# Fitting an antibody to ribosomal protein bL27c

How does a binder cover oily side chains while also satisfying the polar backbone beside them? That is the problem posed by this site on large ribosomal subunit protein bL27c, where phenylalanines and isoleucines lie among glycines, polar residues and a lysine. The binder is an antibody Fv, with VH and VL each numbered sequentially.

Target: MAHKKGSGSTKNGRDSRSKRLGIKKYGGQTVKSGNIIIRQRGMKFKAGLNTKSGKDDTLFATANGIVFFKKRKNKPTTVDIILS

Starting design: VH: EVQLQESGPSLVKPSQTLSLTCSVTGDSVDSEQWSWIRKFPGNKLEYMGYIAVFDYLSYHPSLKSRISITRDTSKNQYYLQLNSVTTEDTATYYCARFYPDYWGQGTSVTVSS VL: DIVLTQSPATLSVTPGDSVSLSCRASQSGISLKHWYQQKSHESPRLLIKYASTLESGIPSRFSGSGSGTDFTLSINSVETEDFGMYFCQQLSNSRMTFGGGTKLEIK

In silico complex, binder last:
């Protein structure tokens, strides 16, 4: 109990709780238009087909379909939605 | 250009673990999704599972308690481990890249005493 | 579970005939919608991807169509090398399934 209070009780902890970064949908998972795929700071992941970035660099689907990640040497990983 | 080749035992005893290796050339095993598929006697195909970018795993529900798919990027290989096999696991096993668009030659595995 | 039902199970035809193979999914929301050919003692070969896109190196007599839960592989003027098994395939919610297959055989 004591350590959890210290680790999560700051104002930074509260802000972090409301904007948790990371991959929300992985390759092969189904999404609907508007679903968030990745929350990120900066464009570590690039929007591809049927995805768009928001003001905070969040990537979201613009169509229904399947998430597909492509990793290329020396290039940012891209995220496409393969249409249903 | 992309080539996949399965390797491993052709005979495994019941209750043992089947371990197969897929060696990949022409692409990196961490670039996309990499699959294991098997074909039973009688020409039925079963998609066993895949390992995707960032180590996301998806397994056939009937296999979930006994299957493991892993990869080694330094060797450019990925692996199937199937525990506690029975004669019903007798099949031709294929490794394949996503879709799948490229398939290995297949390796026949018989589970028998 | 999404089941892909292929029909017919067997097509017996004479070279030169044109045929259509059907695949129907039990639920909506499927993706990929690929078609594969498998001849005896060979690995499956991708023919059509995304329901209608011809894979590089596949003869133009093969074509695909359909949307939603129903999709079709057509072969215009079947040739002798086309006989074998044909499988459809889908992906939804990280789960791939194949149809039970259609055997194309010589009459």
């Amino acid at each position: 109990m004591a350590h959890k209070k210290g680790s999560g009780s700051t104002k930074n902890g509260r802000d972090s709780r409301s904007k948790r970064l990371g991959i929300k949908k992985y390759g092969g998972q189904t999404v609907k238009s508007g679903n968030i795929i990745i929350r990120q700071r900066g464009m570590k992941f690039k929007a591809g087909l049927n995805t768009k970035s928001g003001k905070d660099d969040t990537l979201f689907a613009t169509a229904n379909g399947i998430v597909f990640f492509k990793k290329r040497k020396n290039k940012p990983t891209t995220v496409d939605i393969i249409l249903s | 250009e992309v080539q996949l080749q399965e390797s491993g035992p052709s005979l495994v005893k019941p209750s043992q673990t089947l371990s197969l290796t897929c060696s990949v050339t022409g692409d990196s095993v961490d670039s996309e999704q990499w699959s294991w598929i098997r074909k039973f006697p009688g020409n039925k195909l079963e998609y066993m599972g895949y390992i995707a970018v960032f180590d996301y795993l998806s397994y056939h529900p009937s296999l979930k308690s006994r299957i493991s798919i892993t990869r080694d990027t330094s060797k450019n290989q990925y692996y199937l481990q199937l525990n506690s096999v029975t004669t019903e696991d007798t099949a031709t096993y294929y490794c394949a890249r996503f879709y799948p668009d490229y398939w290995g030659q297949g390796t026949s595995v018989t589970v028998s005493s | 579970d999404i089941v892909l039902t292929q029909s017919p199970a067997t097509l017996s035809v004479t070279p030169g005939d044109s045929v259509s193979l059907s695949c129907r999914a039990s639920q909506s929301g499927i993706s990929l919608k690929h078609w594969y050919q498998q001849k005896s003692h060979e690995s499956p070969r991708l023919l059509i991807k995304y329901a209608s896109t011809l894979e590089s190196g596949i003869p133009s007599r093969f074509s695909g169509s359909g949307s939603g839960t129903d999709f079709t592989l057509s072969i215009n003027s079947v040739e002798t090398e086309d006989f074998g098994m044909y499988f459809c395939q889908q992906l939804s919610n990280s789960r791939m399934t194949f149809g039970g297959g259609t055997k194309l055989e010589i009459k």

All structures here are modelled, so every effect on binding is a prediction rather than a measurement. A script chooses the mutations, and each design is built on and compared with the running best, initially the starting design. Binder residues carry a VH or VL label, while unlabelled residues belong to the target.

## CDR-H2 and CDR-L1

Q: What happens with VH Tyr56→His and VL Leu32→Phe?

A: Computed binding goes down sharply. VH Tyr56 originally rests against Tyr26 and Gln29, and VL Leu32 against Ile82. One mutation shrinks a ring and the other adds one, but the variant cannot be placed reliably, so the responsible change is unknown.

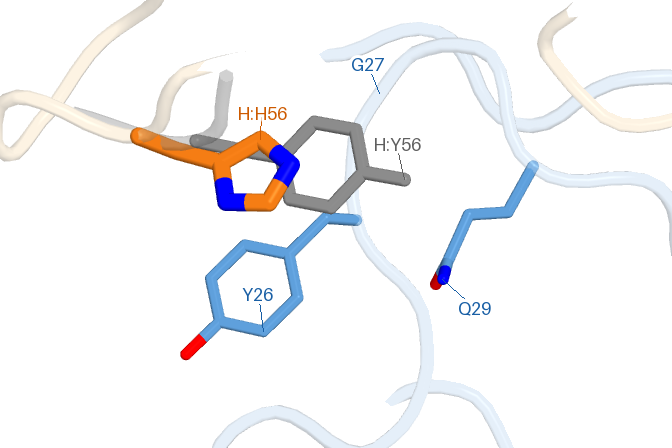
VH Tyr56→His, overlaid on the earlier pose near Tyr26 and Gln29, with the old side chain gray, the new one orange and target residues blue. Dashes in these pictures mark polar contacts in a single prediction; a bond that most other predictions lack is treated as absent in the text.

Q: How do VL Ser31→Asp and VL Ser92→Asp fare?

A: Predicted affinity falls steeply. VL Ser31 lies against Ile66, while VL Ser92 grazes Thr30 and Ile66. No dependable pose emerges, though charges beside an isoleucine are plausibly costly, since they give up water without gaining a partner.

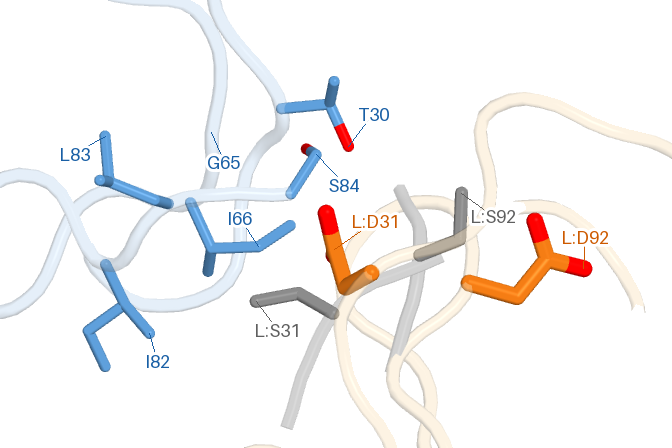
VL Ser31→Asp and VL Ser92→Asp, overlaid on the earlier pose near Thr30 and Ile66.

## The strands around Ile66 and Phe68

Q: What about VH Phe98→Glu with VL Leu91→Phe?

A: This design ranks far lower. In the running best, VH Phe98 covers Phe68 and Ile82, and VL Leu91 meets Ile66. Both nonpolar contacts change at once, and the new arrangement is too uncertain to separate their effects.

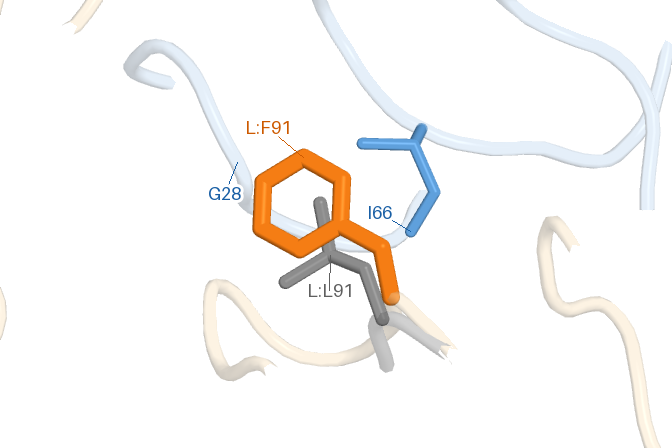
VL Leu91→Phe, overlaid on the earlier pose beside Gly28 and Ile66.

Q: What follows from VH Glu32→Gly and VL Asn93→Asp?

A: The pair is expected to hurt. Glycine removes the side chain that leans on Phe68. Aspartate replaces an asparagine hydrogen-bonded to Thr30, and its side chain normally cannot donate such a bond. Either could matter, as the pose is unresolved.

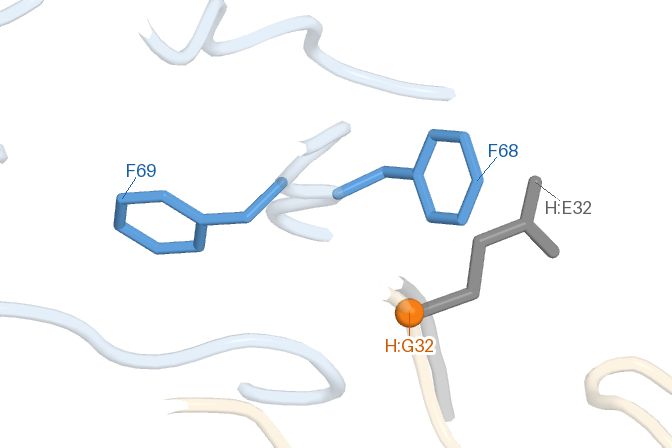
VH Glu32→Gly, overlaid on the earlier pose by Phe68 and Phe69.

Q: Where do VH Gln33→His and VL Lys33→Gln leave the design?

A: It is far inferior by the score. VH Gln33 only brushes Gly27, Gly28, Val67 and Phe68, and VL Lys33 has no consistent target contact. These faint contacts do not explain the loss, and the variant has no trustworthy placement.

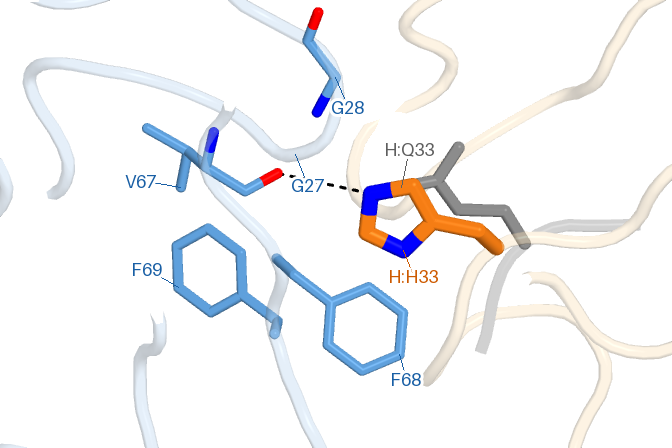
VH Gln33→His with Gly27, Gly28, Val67 and Phe68.

Q: And two threonines, VH Tyr50→Thr and VL Ser31→Thr?

A: Computed binding drops a long way. VH Tyr50 hydrogen-bonds to the Gly27 backbone, which the much shorter threonine probably cannot reach. The VL mutation adds a methyl group beside Ile66. With the pose in doubt, neither can be singled out.

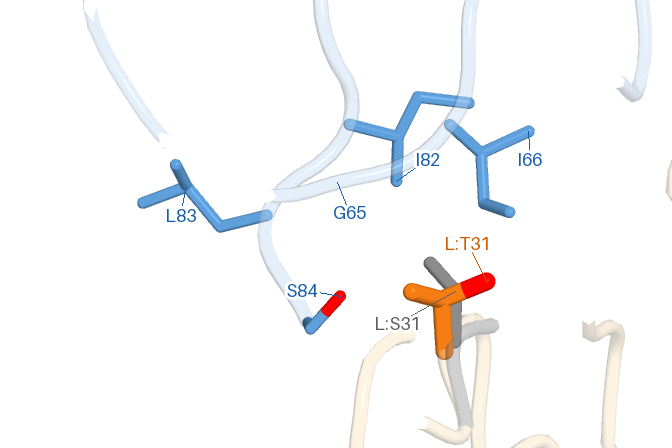
VL Ser31→Thr, overlaid on the earlier pose near Ile66, Leu83 and Ser84.

Q: What does VH Phe98→Glu do alone?

A: Predicted affinity falls heavily. Although the model settles on no clear pose, the likely cause is that a carboxylate replaces the ring covering Phe68 and Ile82, and neither can compensate its charge.

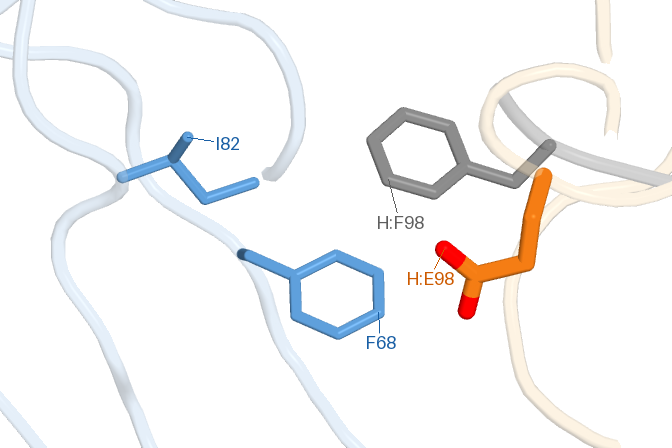
VH Phe98→Glu, overlaid on the earlier pose beside Phe68 and Ile82.

Q: And VL Leu91→Phe alone?

A: Computed binding goes up, and this becomes the running best. The ring keeps leucine's contact with Ile66 and also reaches Gly28, where the absence of a side chain presumably leaves room for it. The earlier paired loss therefore points to VH Glu98.

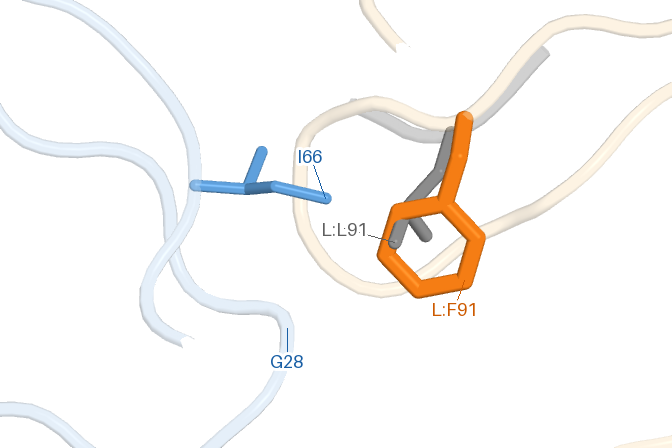
VL Leu91→Phe with Gly28 and Ile66.

## The CDR-H2 rings and the light-chain loops

Q: With VL Phe91 in place, how do VH Tyr56→His and VL Ser31→Thr perform?

A: They rank much lower. VH His56 retains Tyr26 but loses tyrosine's contact and hydrogen bond with Gln29. VL Thr31 touches Ile66 and Ser84 but lacks the bond that serine now makes to the Leu83 backbone. VL Asn93 also loses its backbone bond to Thr30. Together these suggest a weakened polar network.

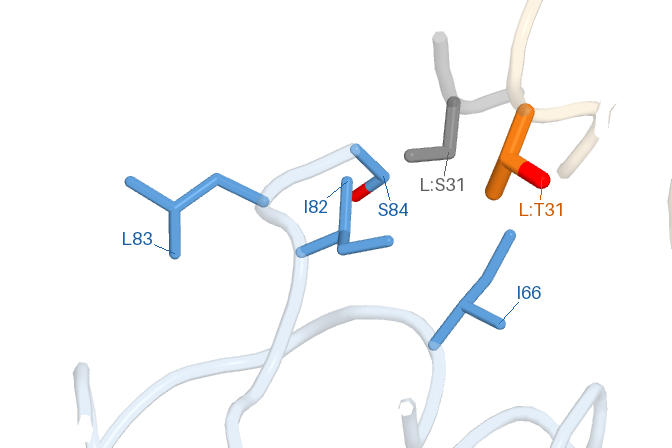
VL Ser31→Thr with Ile66, Leu83 and Ser84.

Q: What comes of VH Phe54→Ile and VL Leu32→Tyr?

A: They are expected to hurt badly. VH Phe54 sits among Ile23, Phe45 and Phe69, a cluster that isoleucine may fill less well. Tyrosine, meanwhile, adds bulk where VL Leu32 meets Ile82. No reliable complex is available to distinguish these explanations.

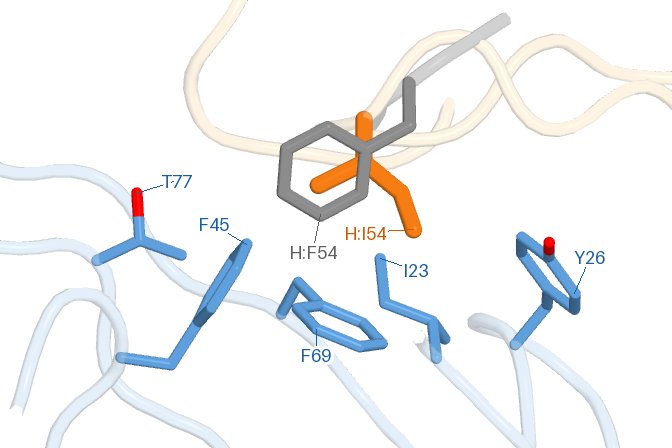
VH Phe54→Ile with Ile23, Tyr26, Phe45 and Phe69.

Q: How does the site respond to VH Tyr56→Thr and VL Asn93→His?

A: Predicted affinity plunges, and the binding geometry is uncertain. Threonine probably cannot span Tyr26 and Gln29 as tyrosine does, and histidine may not reproduce asparagine's hydrogen bonding to Thr30.

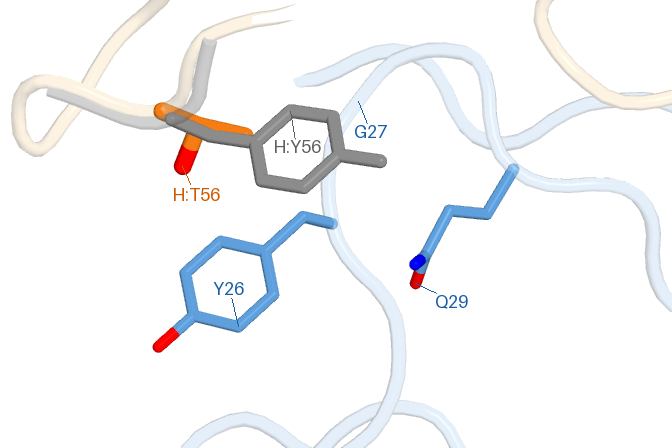
VH Tyr56→Thr, overlaid on the earlier pose near Tyr26 and Gln29.

## CDR-H1 and the light-chain contacts

Q: What is the effect of VH Gln33→Phe with VL Arg95→Ile?

A: The design is superior by the score and becomes the running best. At this stage VH Gln33 touches Gly27 and hydrogen-bonds to the Gly28 backbone. Phenylalanine gives up that bond but lies across Gly27, Gly28 and Phe68.

Nearby, VH Glu32 gains contact with Phe69 and a hydrogen bond to its backbone, while a backbone bond to Lys71 passes from VH Ser31 to VH Asp30. Neither VL residue at position 95 holds a steady target contact, but this pair alone cannot assign credit.

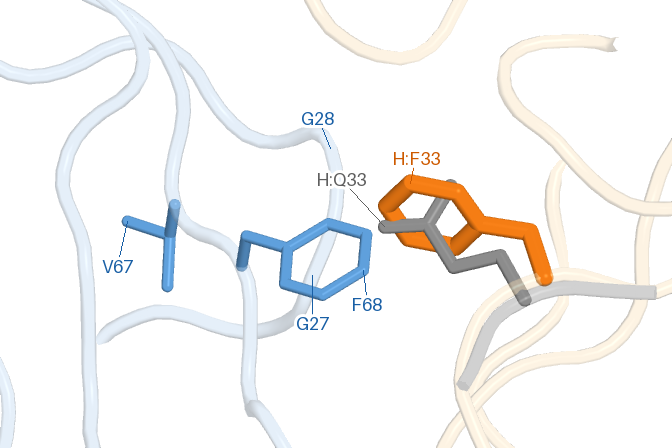
VH Gln33→Phe with Gly27, Gly28, Val67 and Phe68.

Q: What does VL Ser31→His bring?

A: Computed binding is about unchanged, so the running best keeps serine. Histidine preserves the Ile66 contact, adds Gly65 and Ser84, and hydrogen-bonds to Ser84. The cost of taking its polar ring out of water may offset those gains.

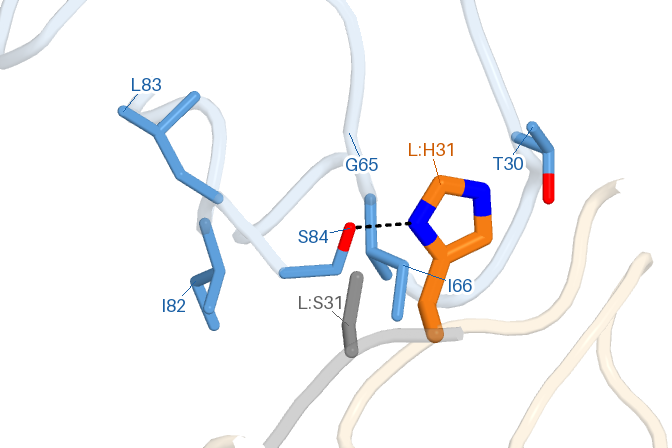
VL Ser31→His with Gly65, Ile66 and Ser84.

Q: What about VH Asp30→Trp and VH Glu32→Leu?

A: The design ranks far lower. Tryptophan rests on Lys71 but loses aspartate's salt bridge and backbone hydrogen bond. Leucine keeps Phe68 but loses both the contact and the hydrogen bond with Phe69. Extra nonpolar surface apparently cannot repay these combined losses.

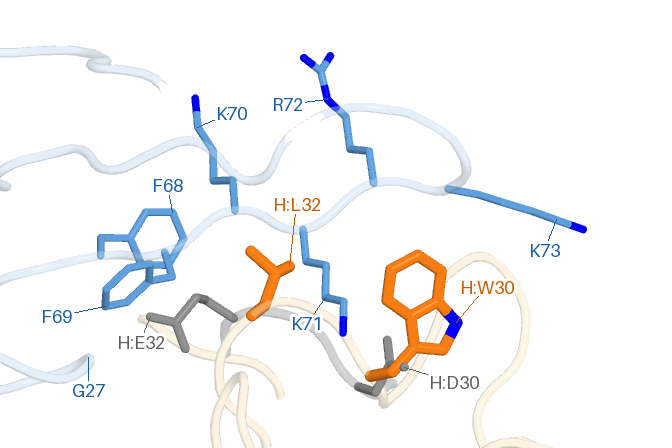
VH Asp30→Trp and VH Glu32→Leu with Phe68, Phe69 and Lys71.

Q: How do VH Phe33→His and VL Leu32→Met compare?

A: Predicted affinity falls markedly. Histidine retains Gly27 and Phe68 but not Gly28. VH Glu32 lets go of Phe69, and the backbone bond to Lys71 returns from VH Asp30 to VH Ser31. Methionine only skims Ile82, as leucine does in the running best, so suspicion falls on the VH mutation without isolating it.

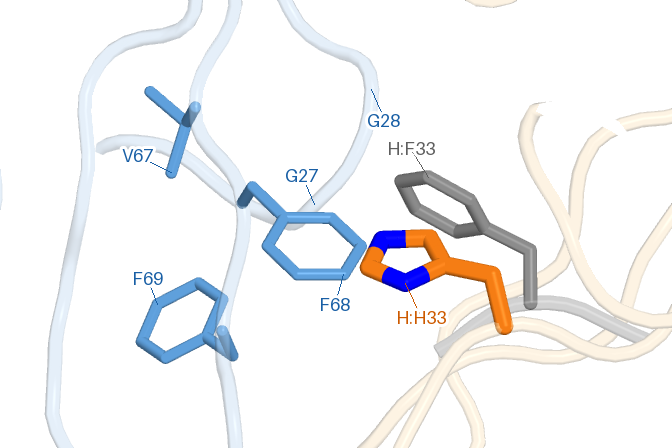
VH Phe33→His with Gly27, Gly28, Phe68 and Phe69.

Q: What if VH Phe33→Gln restores the original residue while VL Ile95 stays?

A: Computed binding goes down greatly. Glutamine touches Gly27 and Phe68 and regains its hydrogen bond to Gly28. However, VH Glu32 loses its hold on Phe69, and VH Asp30 loses its backbone bond to Lys71. This isolates the value of VH Phe33, which seems both to cover the glycines and to position its own loop.

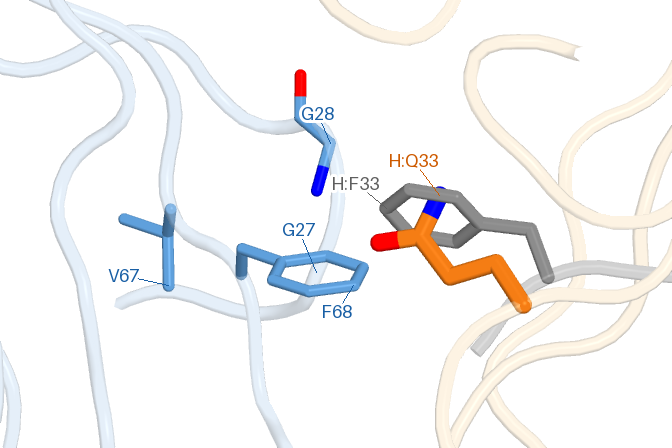
VH Phe33→Gln with Gly27, Gly28 and Phe68.

## Around Phe68 and Phe69

Q: What results from VH Val53→Leu and VH Phe98→Leu?

A: The pair is expected to help and is carried into the running best. VH Leu53 meets Phe69 and Lys71, as valine does, and VH Leu98 keeps Phe68 while giving up Ile82. These contacts do not explain the gain or show which mutation supplies it. Unlike glutamate, though, leucine keeps position 98 nonpolar.

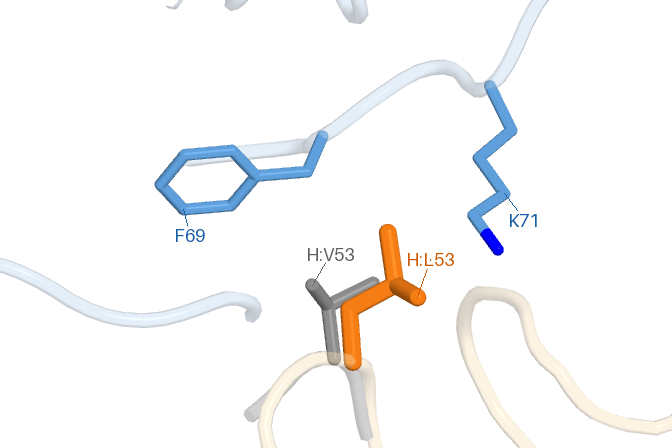
VH Val53→Leu with Phe69 and Lys71.

Q: How do VH Phe33→Lys and VL Phe91→Leu fare?

A: The design is much inferior by the score, with no credible pose. Both rings that cover Gly28 are gone, lysine brings charge toward Phe68, and leucine restores the less favored neighbor for Ile66. Both mutations probably contribute.

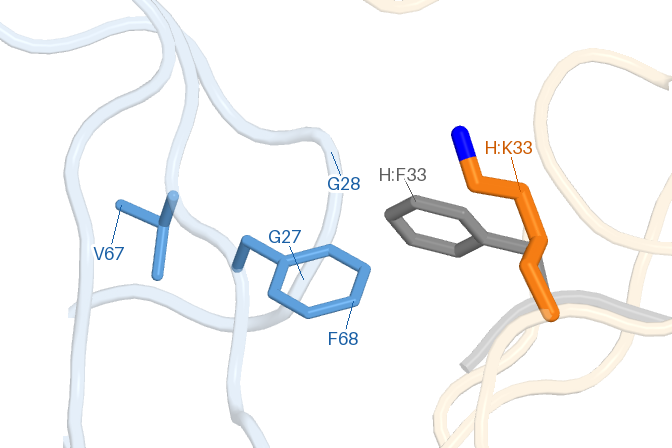
VH Phe33→Lys, overlaid on the earlier pose near Gly27, Gly28 and Phe68.

## The whole interface

The overall best design carries VH Gln33→Phe, VH Val53→Leu, VH Phe98→Leu, VL Leu91→Phe and VL Arg95→Ile. It ranks far higher than the start, and its interface is predicted with confidence.

Final design: VH: EVQLQESGPSLVKPSQTLSLTCSVTGDSVDSEFWSWIRKFPGNKLEYMGYIALFDYLSYHPSLKSRISITRDTSKNQYYLQLNSVTTEDTATYYCARLYPDYWGQGTSVTVSS VL: DIVLTQSPATLSVTPGDSVSLSCRASQSGISLKHWYQQKSHESPRLLIKYASTLESGIPSRFSGSGSGTDFTLSINSVETEDFGMYFCQQFSNSIMTFGGGTKLEIK

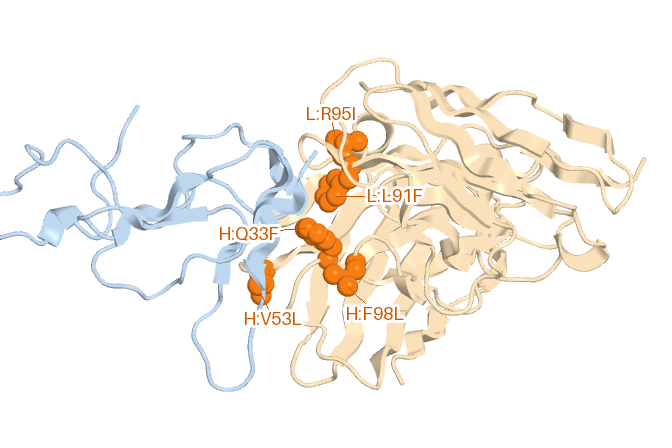
The final complex, with the target pale blue, the binder pale orange and side chains that differ from the start as orange spheres.

The predictions favor flat, nonpolar rings over the target's glycines: VH Phe33 across Gly27, Gly28 and Phe68, and VL Phe91 across Gly28 and Ile66. These preferences have the firmest support, because each is tested alone. Leucines at VH 53 and 98, favored as a pair, cover Phe69 and Phe68, while VH Tyr99 and VL Tyr50 meet Ile82. VH Phe54 lies among Ile23, Tyr26, Phe45 and Phe69, and VH Tyr56 spans Tyr26 and Gln29.

The models also favor keeping the polar anchors, though the evidence comes from paired mutations. VH Asp30 forms a salt bridge with Lys71, VH Glu32 and VH Tyr50 hydrogen-bond to the backbone of Phe69 and Gly27, and VL Asn93 bonds to Thr30. At VL 31, serine and histidine serve about equally.

The changes to avoid, by these predictions, are charge against the nonpolar strand surface, polar replacements for VH Phe33, smaller substitutes for the CDR-H2 rings, and greasy side chains in place of the CDR-H1 acids.